# A nanobody interface with SecB

The target is preprotein translocase subunit SecB from Cytophagales, possibly a single domain of it.

Target sequence: MADKRIPFFIKAINTLEFATLPNIYKKEENVRITTNFQIGIDEKNNGIAVLLELNYTCNKNPFIIFKIQNEFGVDNDSFESFKNTKENKIIVPKGFLNHLAAMTVGTVRGVLHEKLKKTEFSEFLLPAIDVSEIPNEDMEYPLEQVAKKKKA

Starting nanobody, numbered sequentially like the target: QVQLVESGGGLVQAGGSLRLSCAASGRTDRIYNMGWFRQAPGKERESVAAIRWSSGSTHYADSVKGRFTISRDNSKNTVYLQMNSLKPEDTAVYYCAAGTFDFPMFIGGFAYWGQGTQVTVSS

In silico complex, binder last:
Amino acid sequence: MADKRIPFFIKAINTLEFATLPNIYKKEENVRITTNFQIGIDEKNNGIAVLLELNYTCNKNPFIIFKIQNEFGVDNDSFESFKNTKENKIIVPKGFLNHLAAMTVGTVRGVLHEKLKKTEFSEFLLPAIDVSEIPNEDMEYPLEQVAKKKKA
Amino acid sequence: QVQLVESGGGLVQAGGSLRLSCAASGRTDRIYNMGWFRQAPGKERESVAAIRWSSGSTHYADSVKGRFTISRDNSKNTVYLQMNSLKPEDTAVYYCAAGTFDFPMFIGGFAYWGQGTQVTVSS
Repeated sequence: MADKRIPFFIKAINTLEFATLPNIYKKEENVRITTNFQIGIDEKNNGIAVLLELNYTCNKNPFIIFKIQNEFGVDNDSFESFKNTKENKIIVPKGFLNHLAAMTVGTVRGVLHEKLKKTEFSEFLLPAIDVSEIPNEDMEYPLEQVAKKKKA
Repeated sequence: QVQLVESGGGLVQAGGSLRLSCAASGRTDRIYNMGWFRQAPGKERESVAAIRWSSGSTHYADSVKGRFTISRDNSKNTVYLQMNSLKPEDTAVYYCAAGTFDFPMFIGGFAYWGQGTQVTVSS
């Protein structure tokens, strides 16, 4: 499959937000974990970012808030193959993105563990996350070079 | 490697106006969007307005629609926030932010932030 031959590298790991709110947490109450993934591209530099927003909540109020972004660089020939100039789109394969999401989950688990290690929340870990729906289909982005000022 | 510097904050009476500026430097050729956020004491930081750099498309928080206008000056790598009809609840530290990735949900992924500028609206 095409996604098996897509060279890439990890370019950056950026923590965008991290906070703990100990007064919200109650040990006898249920904890809910919510995740939200977003995937962005940087066409100019053959880049893909996977952003994870993570909240641990107690009674609908967050007590661990974490936003982190993995940034990936993609092989130039492979990134060019995502471009569909007829439809003015960049189409990134689902399978490749699922792979990047899985790597991002691993990064997040490690970073979260380190950030919580010396807090009262050291026992909280990121659970296993099924990335097969992250995304559930190929992702499409507008091709910036579409804005060609031409009239036809 | 994008640096952002805000200016234009200050003290103003309710009903007044202020214009905030944010100058971007460094790798500005990589900016896909810029935005303004604010944080009042004891409150979470919230999105105020954002602009997609290439198209000029904008987004506004409901609380500021019709009163605030975000704009850009391509030649100066600068984004502005024109704030009209100011209310005491607009009092906050205002932050400029920039993102270098094109996300479908426009407000996420702001990785570069300025130091903030204080806006105080007296009643």

Nothing here is measured in a lab: every structure and every effect on binding is a computed prediction.

## The binder's CDR1 and CDR3

Trial 1 mutates the starting design's Tyr32 to Leu and Gly109 to Arg. With these mutations, predicted binding appears greatly diminished. Tyr32 originally rests against the target's Asp42 and Lys44 and hydrogen-bonds to the backbone of Glu43 and Lys44, which leucine's side chain cannot do. The variant has no reliable placement, so its contacts cannot be read.

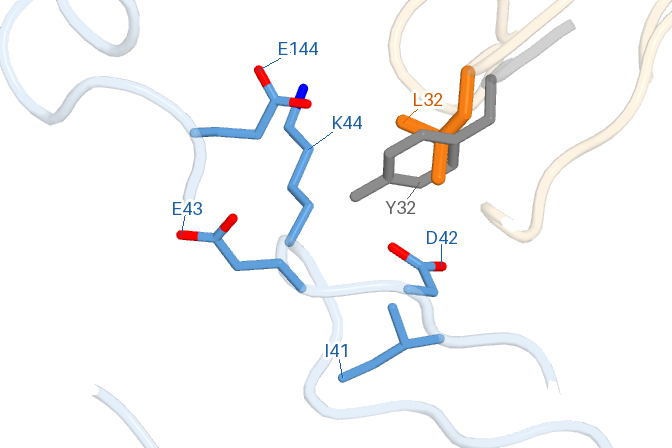
Tyr32 to Leu near the target's Asp42, Glu43 and Lys44, with the old side chain gray, the new one orange and target residues blue. Dashes in these pictures mark polar contacts in a single prediction; some don't hold up in repeat predictions, and the text doesn't count them.

Trial 2 changes Asp102 to Ile and Phe103 to Gln. The modelled complex is likely looser than with the running best. Ile102 keeps the backbone hydrogen bond to the target's Ile41 and removes a negative charge near Glu144. But Gln103 only grazes the target's Gln38 to Gly40 strand, where the phenylalanine lay snugly, and the binder shifts. New salt bridges elsewhere apparently do not compensate.

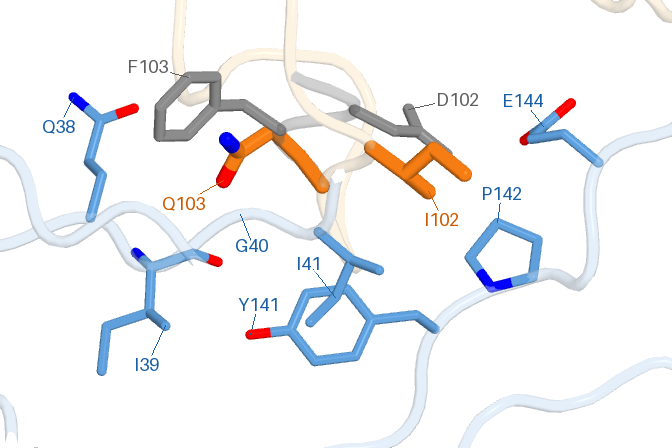
Asp102 to Ile and Phe103 to Gln beside the target's Gln38 to Ile41, Tyr141 and Pro142.

Trial 3 changes Gly56 to Ala and Asp102 to Tyr. The pair is predicted to help binding, and both are carried forward. Position 56 makes no lasting target contact either way. Tyr102 retains the backbone bond to the target's Ile41 and lays its ring against Tyr141 and Pro142. Trading charge repulsion for aromatic contact is a plausible explanation.

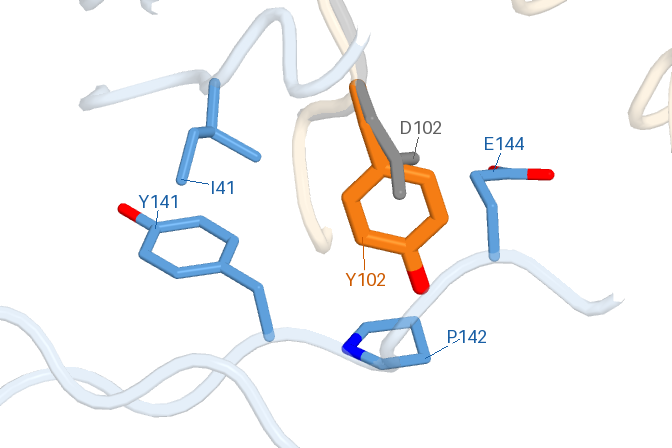
Asp102 to Tyr among the target's Ile41, Tyr141, Pro142 and Glu144.

## Around the target's Glu144

Trial 4 changes Ser54 to Arg and Gly109 to Asn. In their presence, computed binding appears much weaker. Arg54 gains a salt bridge to the target's Glu144, and Asn109 meets Leu51, while the binder's Asp29 loses its backbone bond to the target's Lys44. The contacts do not readily explain so large a drop.

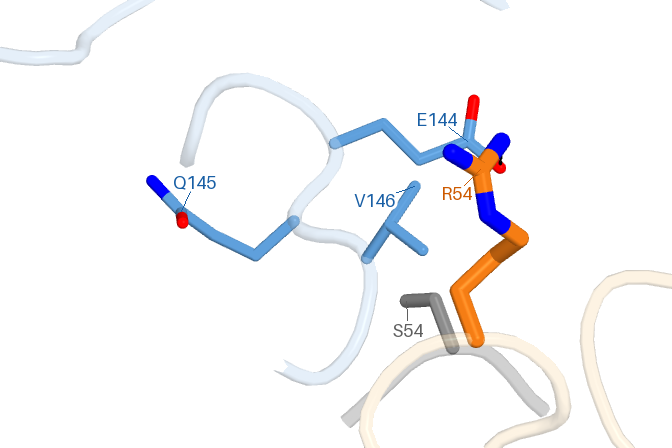
Ser54 to Arg near the target's Glu144, Gln145 and Val146.

Trial 5 changes Tyr32 to Glu and Ser54 to Val. The predicted complex is likely far looser than with the running best. Glu32 gives up the tyrosine's hydrogen bonds and sits near the target's Asp42 and Glu144, where like charges probably repel. Val54, like the serine, hardly reaches the target, and the binder shifts.

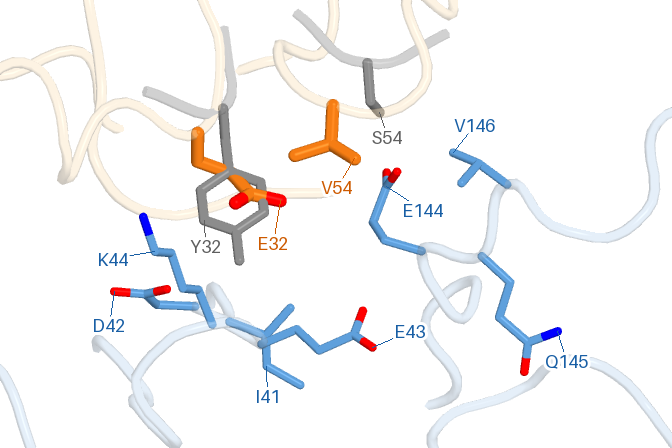
Tyr32 to Glu and Ser54 to Val by the target's Asp42 to Lys44 and Glu144 to Val146.

## CDR3 along the target's strands

Trial 6 changes Tyr102 to Asn and Gly108 to Ser. This is expected to hurt binding severely. Ser108 adds a hydrogen bond to the target's Gln38. Asn102 keeps the backbone pairing but loses the ring's contact with the target's Tyr141 and Pro142, and the binder's Tyr32 also loses hydrogen bonds.

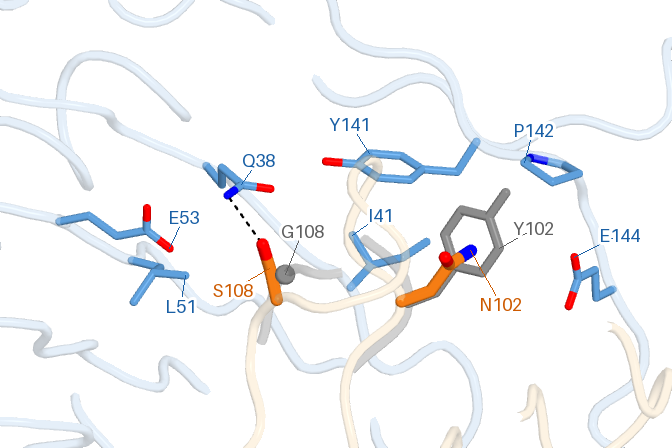
Tyr102 to Asn and Gly108 to Ser with the target's Gln38, Ile41, Tyr141 and Pro142.

Trial 7 changes Gly108 to Ser and Ala111 to Leu. With this pair, predicted binding appears enhanced, and the variant becomes the running best. Ser108 again bonds to the target's Gln38. Leu111 reaches Asn14 and Leu16 on the target, covering surface that alanine scarcely meets. Since Ser108 appears in both trials, Asn102 is the likelier cause of the previous loss.

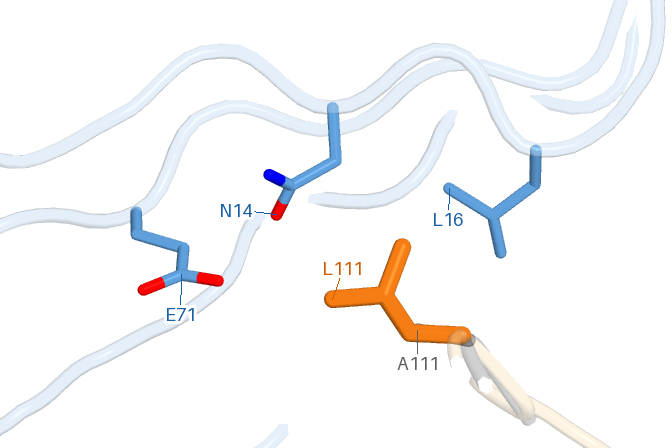
Ala111 to Leu beside the target's Asn14 and Leu16.

Trial 8 changes Arg52 to Ser and Tyr102 to Asp. The complex is likely much looser than with the running best, and no dependable binding position is predicted. Arg52 has no persistent target contact to lose, though it might support the binder's loops. Asp102 removes the ring that lay against the target's Tyr141 and Pro142.

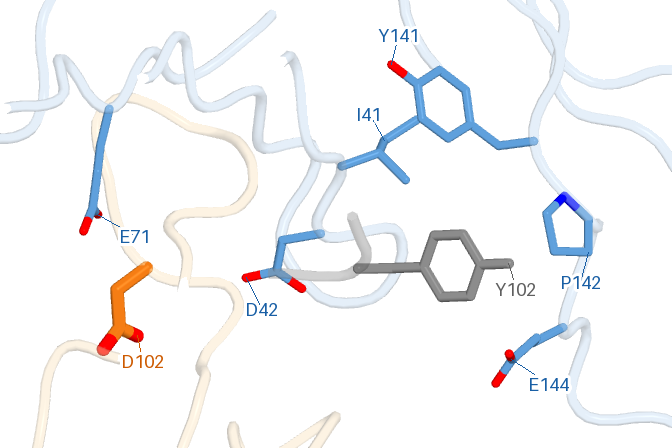
Tyr102 to Asp, overlaid on the earlier design's pose, near the target's Ile41, Tyr141, Pro142 and Glu144.

## The target's C-terminal stretch

Trial 9 changes Ser54 to Gly, Gly99 to Ala, Pro104 to Arg and Met105 to Ser. The set is predicted to help binding and is carried forward. Pro104 lay against the target's Tyr141, whereas Arg104 lies along Met139 and hydrogen-bonds to the Glu140 backbone. Gly54 gives up a bond to the target's Glu144, Ser105 only brushes Gln38, and Ala99 stays clear of the target. The arginine's bond may contribute, but no mutation is tested alone.

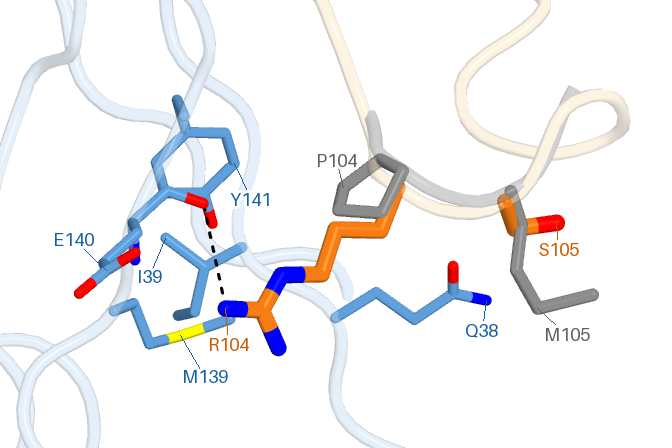
Pro104 to Arg and Met105 to Ser near the target's Gln38 and Met139 to Tyr141.

Trial 10 changes Gly54 to Ser and Tyr102 to Asp. With both restored to their starting identities, computed binding appears diminished. Ser54 makes no stable target contact. Asp102 keeps the backbone bond to the target's Ile41 but loses contact with Tyr141, Pro142 and Gln145, again suggesting that the ring matters.

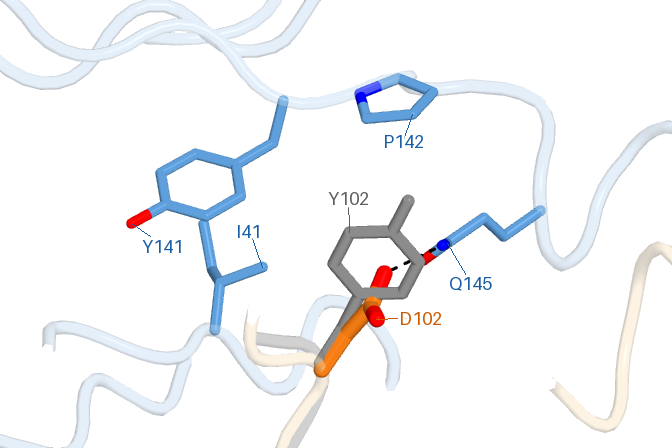
Tyr102 to Asp among the target's Ile41, Tyr141, Pro142 and Gln145.

Trial 11 changes Tyr32 to Phe, Tyr102 to Arg, Arg104 to Phe and Ser105 to Gly. The modelled complex is likely far looser than with the running best. Phe32 keeps ring contact but lacks the hydroxyl for hydrogen bonding. Arg102 forms a salt bridge with the target's Glu43 yet leaves Tyr141. Phe104 touches the target's Met139 and Tyr141 but loses the Glu140 bond, and Gly105 is out of contact. Any of these losses could contribute.

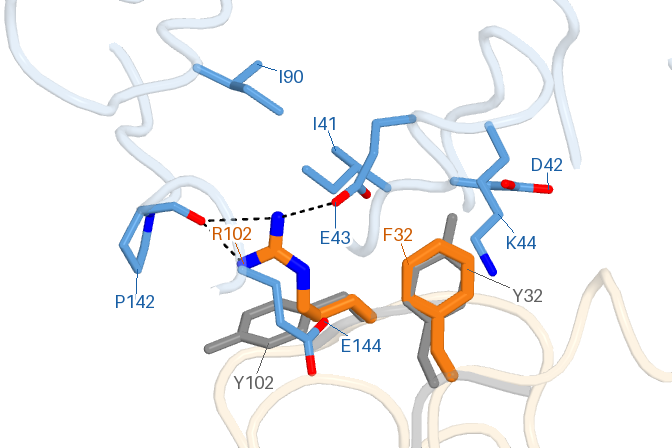
Tyr102 to Arg and Tyr32 to Phe near the target's Ile41 to Lys44, Pro142 and Glu144.

## The loops around the target's Asp42

Trial 12 changes Tyr32 to Glu and Ser108 to Arg. This is predicted to hurt binding greatly. Arg108 exchanges a hydrogen bond to the target's Gln38 for a salt bridge to Glu53. Glu32 again replaces the tyrosine's bonds with a negative charge near the target's Asp42 and Glu144, making it the likelier cause.

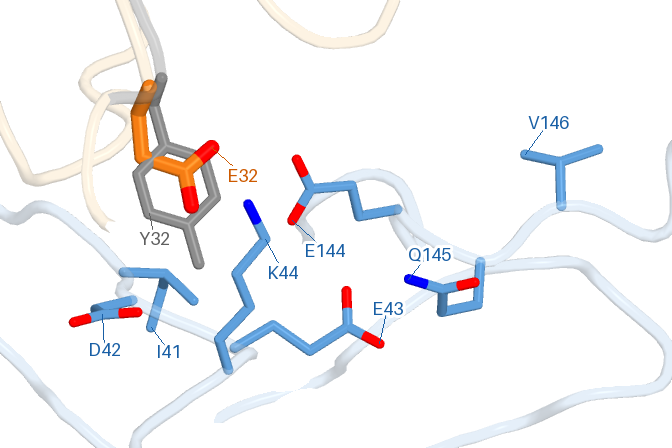
Tyr32 to Glu beside the target's Asp42, Glu43, Lys44 and Glu144.

Trial 13 changes Arg30 to Gln and Gly54 to Val. In their presence, predicted binding appears unaffected, and neither is kept. Gln30 loses the salt bridge to the target's Asp42, while Val54 settles against Gln145 and Val146. The binder's Asp29 also gains a salt bridge to the target's Lys44. These effects may cancel, or may each be small.

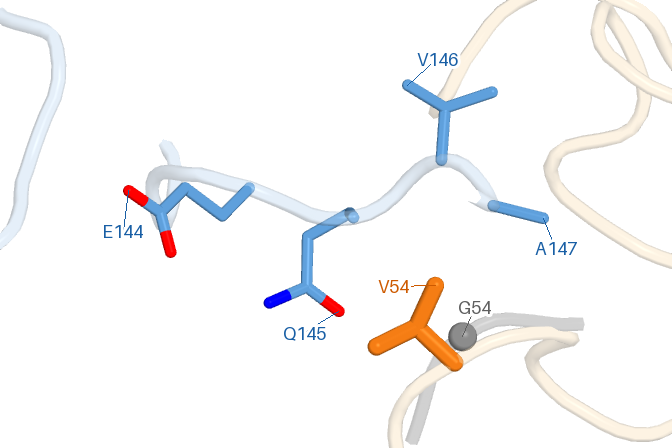
Gly54 to Val along the target's Glu144 to Ala147.

Trial 14 changes Trp53 to Ala and Phe103 to Val. The computed complex is likely much looser than with the running best. Ala53 still meets the target's Ala147. Phe103 spans the target's Gln38, Ile39, Gly40, Leu51 and Gln69, whereas Val103 reaches only Gln38. Glycine, lacking a side chain, leaves room on the strand that a ring probably fills better than valine.

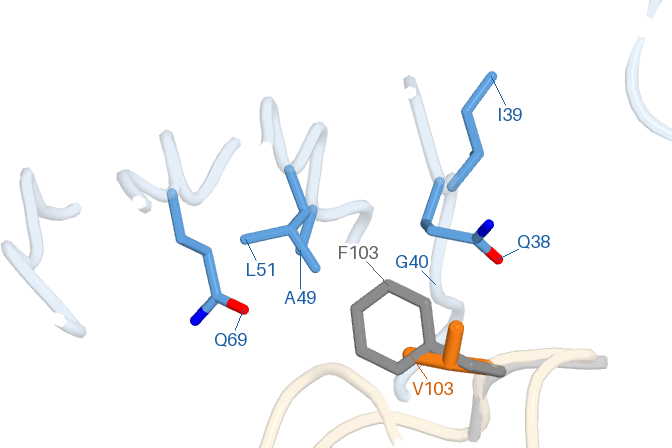
Phe103 to Val over the target's Gln38, Ile39, Gly40, Leu51 and Gln69.

Trial 15 changes Asp29 to Tyr and Ser55 to Leu. The pair is expected to hurt binding sharply. The old residues only graze the target's Lys44 and Gln145, respectively, and the new ones make no lasting contact. The binder shifts, and its Arg30 loses the salt bridge to the target's Asp42. The local contacts do not explain why.

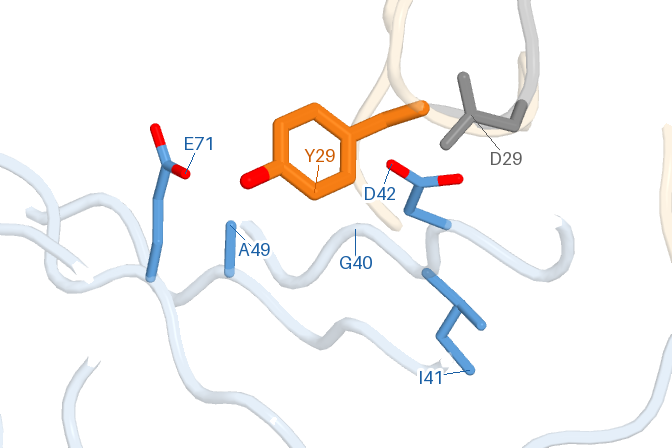
Asp29 to Tyr, with the old binder overlaid on the new pose, showing the target's Gly40 to Asp42, Ala49 and Glu71.

## CDR3 near the target's Gln38 and Leu51

Trial 16 changes Tyr32 to Asp, Ser105 to Arg, Ser108 to Val and Phe110 to His. With these mutations, predicted binding appears greatly diminished, and the binder cannot be placed with confidence. Positions 105 and 110 previously touch the target only lightly. Losing Tyr32's hydrogen bonds, or Ser108's bond to the target's Gln38, could contribute.

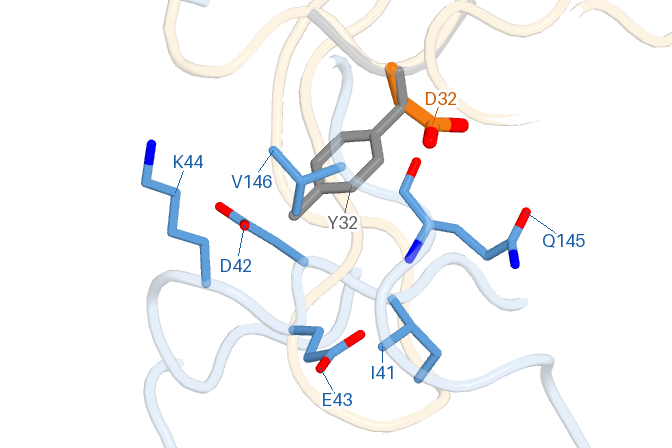
Tyr32 to Asp, overlaid on the earlier design's pose, near the target's Asp42, Glu43 and Lys44.

Trial 17 changes Gly54 to Ser and Gly109 to Met. The modelled complex is likely far looser than with the running best. Ser54 regains its bond to the target's Glu144 and Met109 rests on Leu51, so the contacts do not explain the loss. Arg, Asn and Met at 109 all accompany large drops, though never alone. Perhaps the loop needs glycine's small size or backbone freedom.

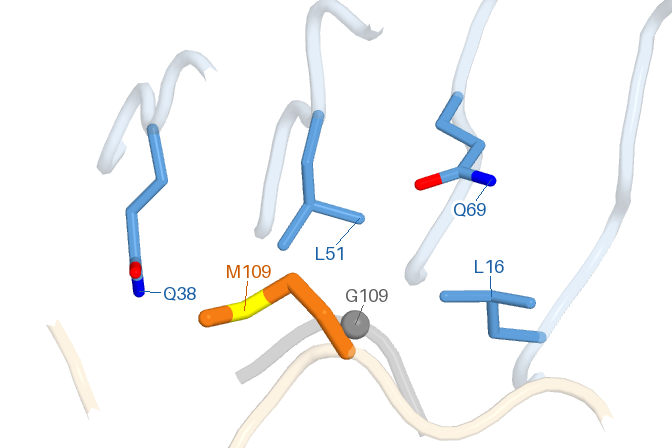
Gly109 to Met among the target's Leu16, Gln38, Leu51 and Gln69.

## What the target wants from a binder

The best design overall comes from trial 9 and is predicted to bind far better than the start. It carries the new residues Gly54, Ala56, Ala99, Tyr102, Arg104, Ser105, Ser108 and Leu111.

Final sequence: QVQLVESGGGLVQAGGSLRLSCAASGRTDRIYNMGWFRQAPGKERESVAAIRWGSASTHYADSVKGRFTISRDNSKNTVYLQMNSLKPEDTAVYYCAAATFYFRSFISGFLYWGQGTQVTVSS

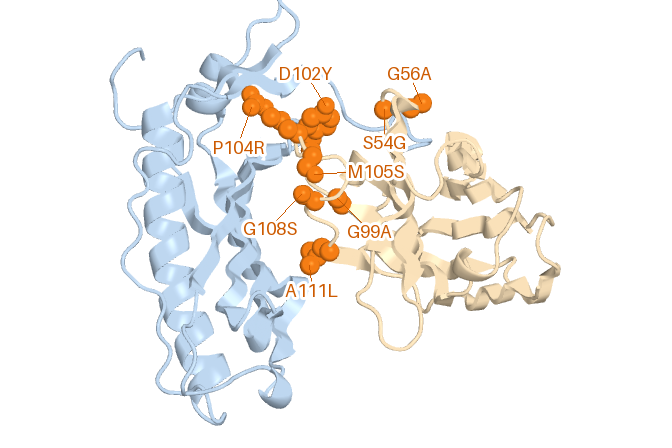
The whole final complex, with the target pale blue, the binder pale orange and side chains that differ from the start as orange spheres.

The predictions favor an aromatic CDR3 laid along the target's Gln38 to Asp42 strand. The binder's Phe101, never mutated here, and Phe103 cover the sheet around the target's Gly40. Between them, Tyr102 pairs its backbone with the target's Ile41 and sets its ring against Tyr141 and Pro142. In CDR1, they favor Tyr32, whose ring and hydroxyl suit the target's Asp42 to Lys44 turn.

At the edges, the favored design has Arg104 bonding to the target's Glu140 backbone, Ser108 bonding to Gln38, and hydrophobic Leu111 against Leu16, although each arrives with other mutations.

The predictions disfavor acidic side chains at binder positions 32 and 102, smaller replacements for Phe103, and probably any enlargement of Gly109. New salt bridges do not appear to make up for losing the central aromatic contacts.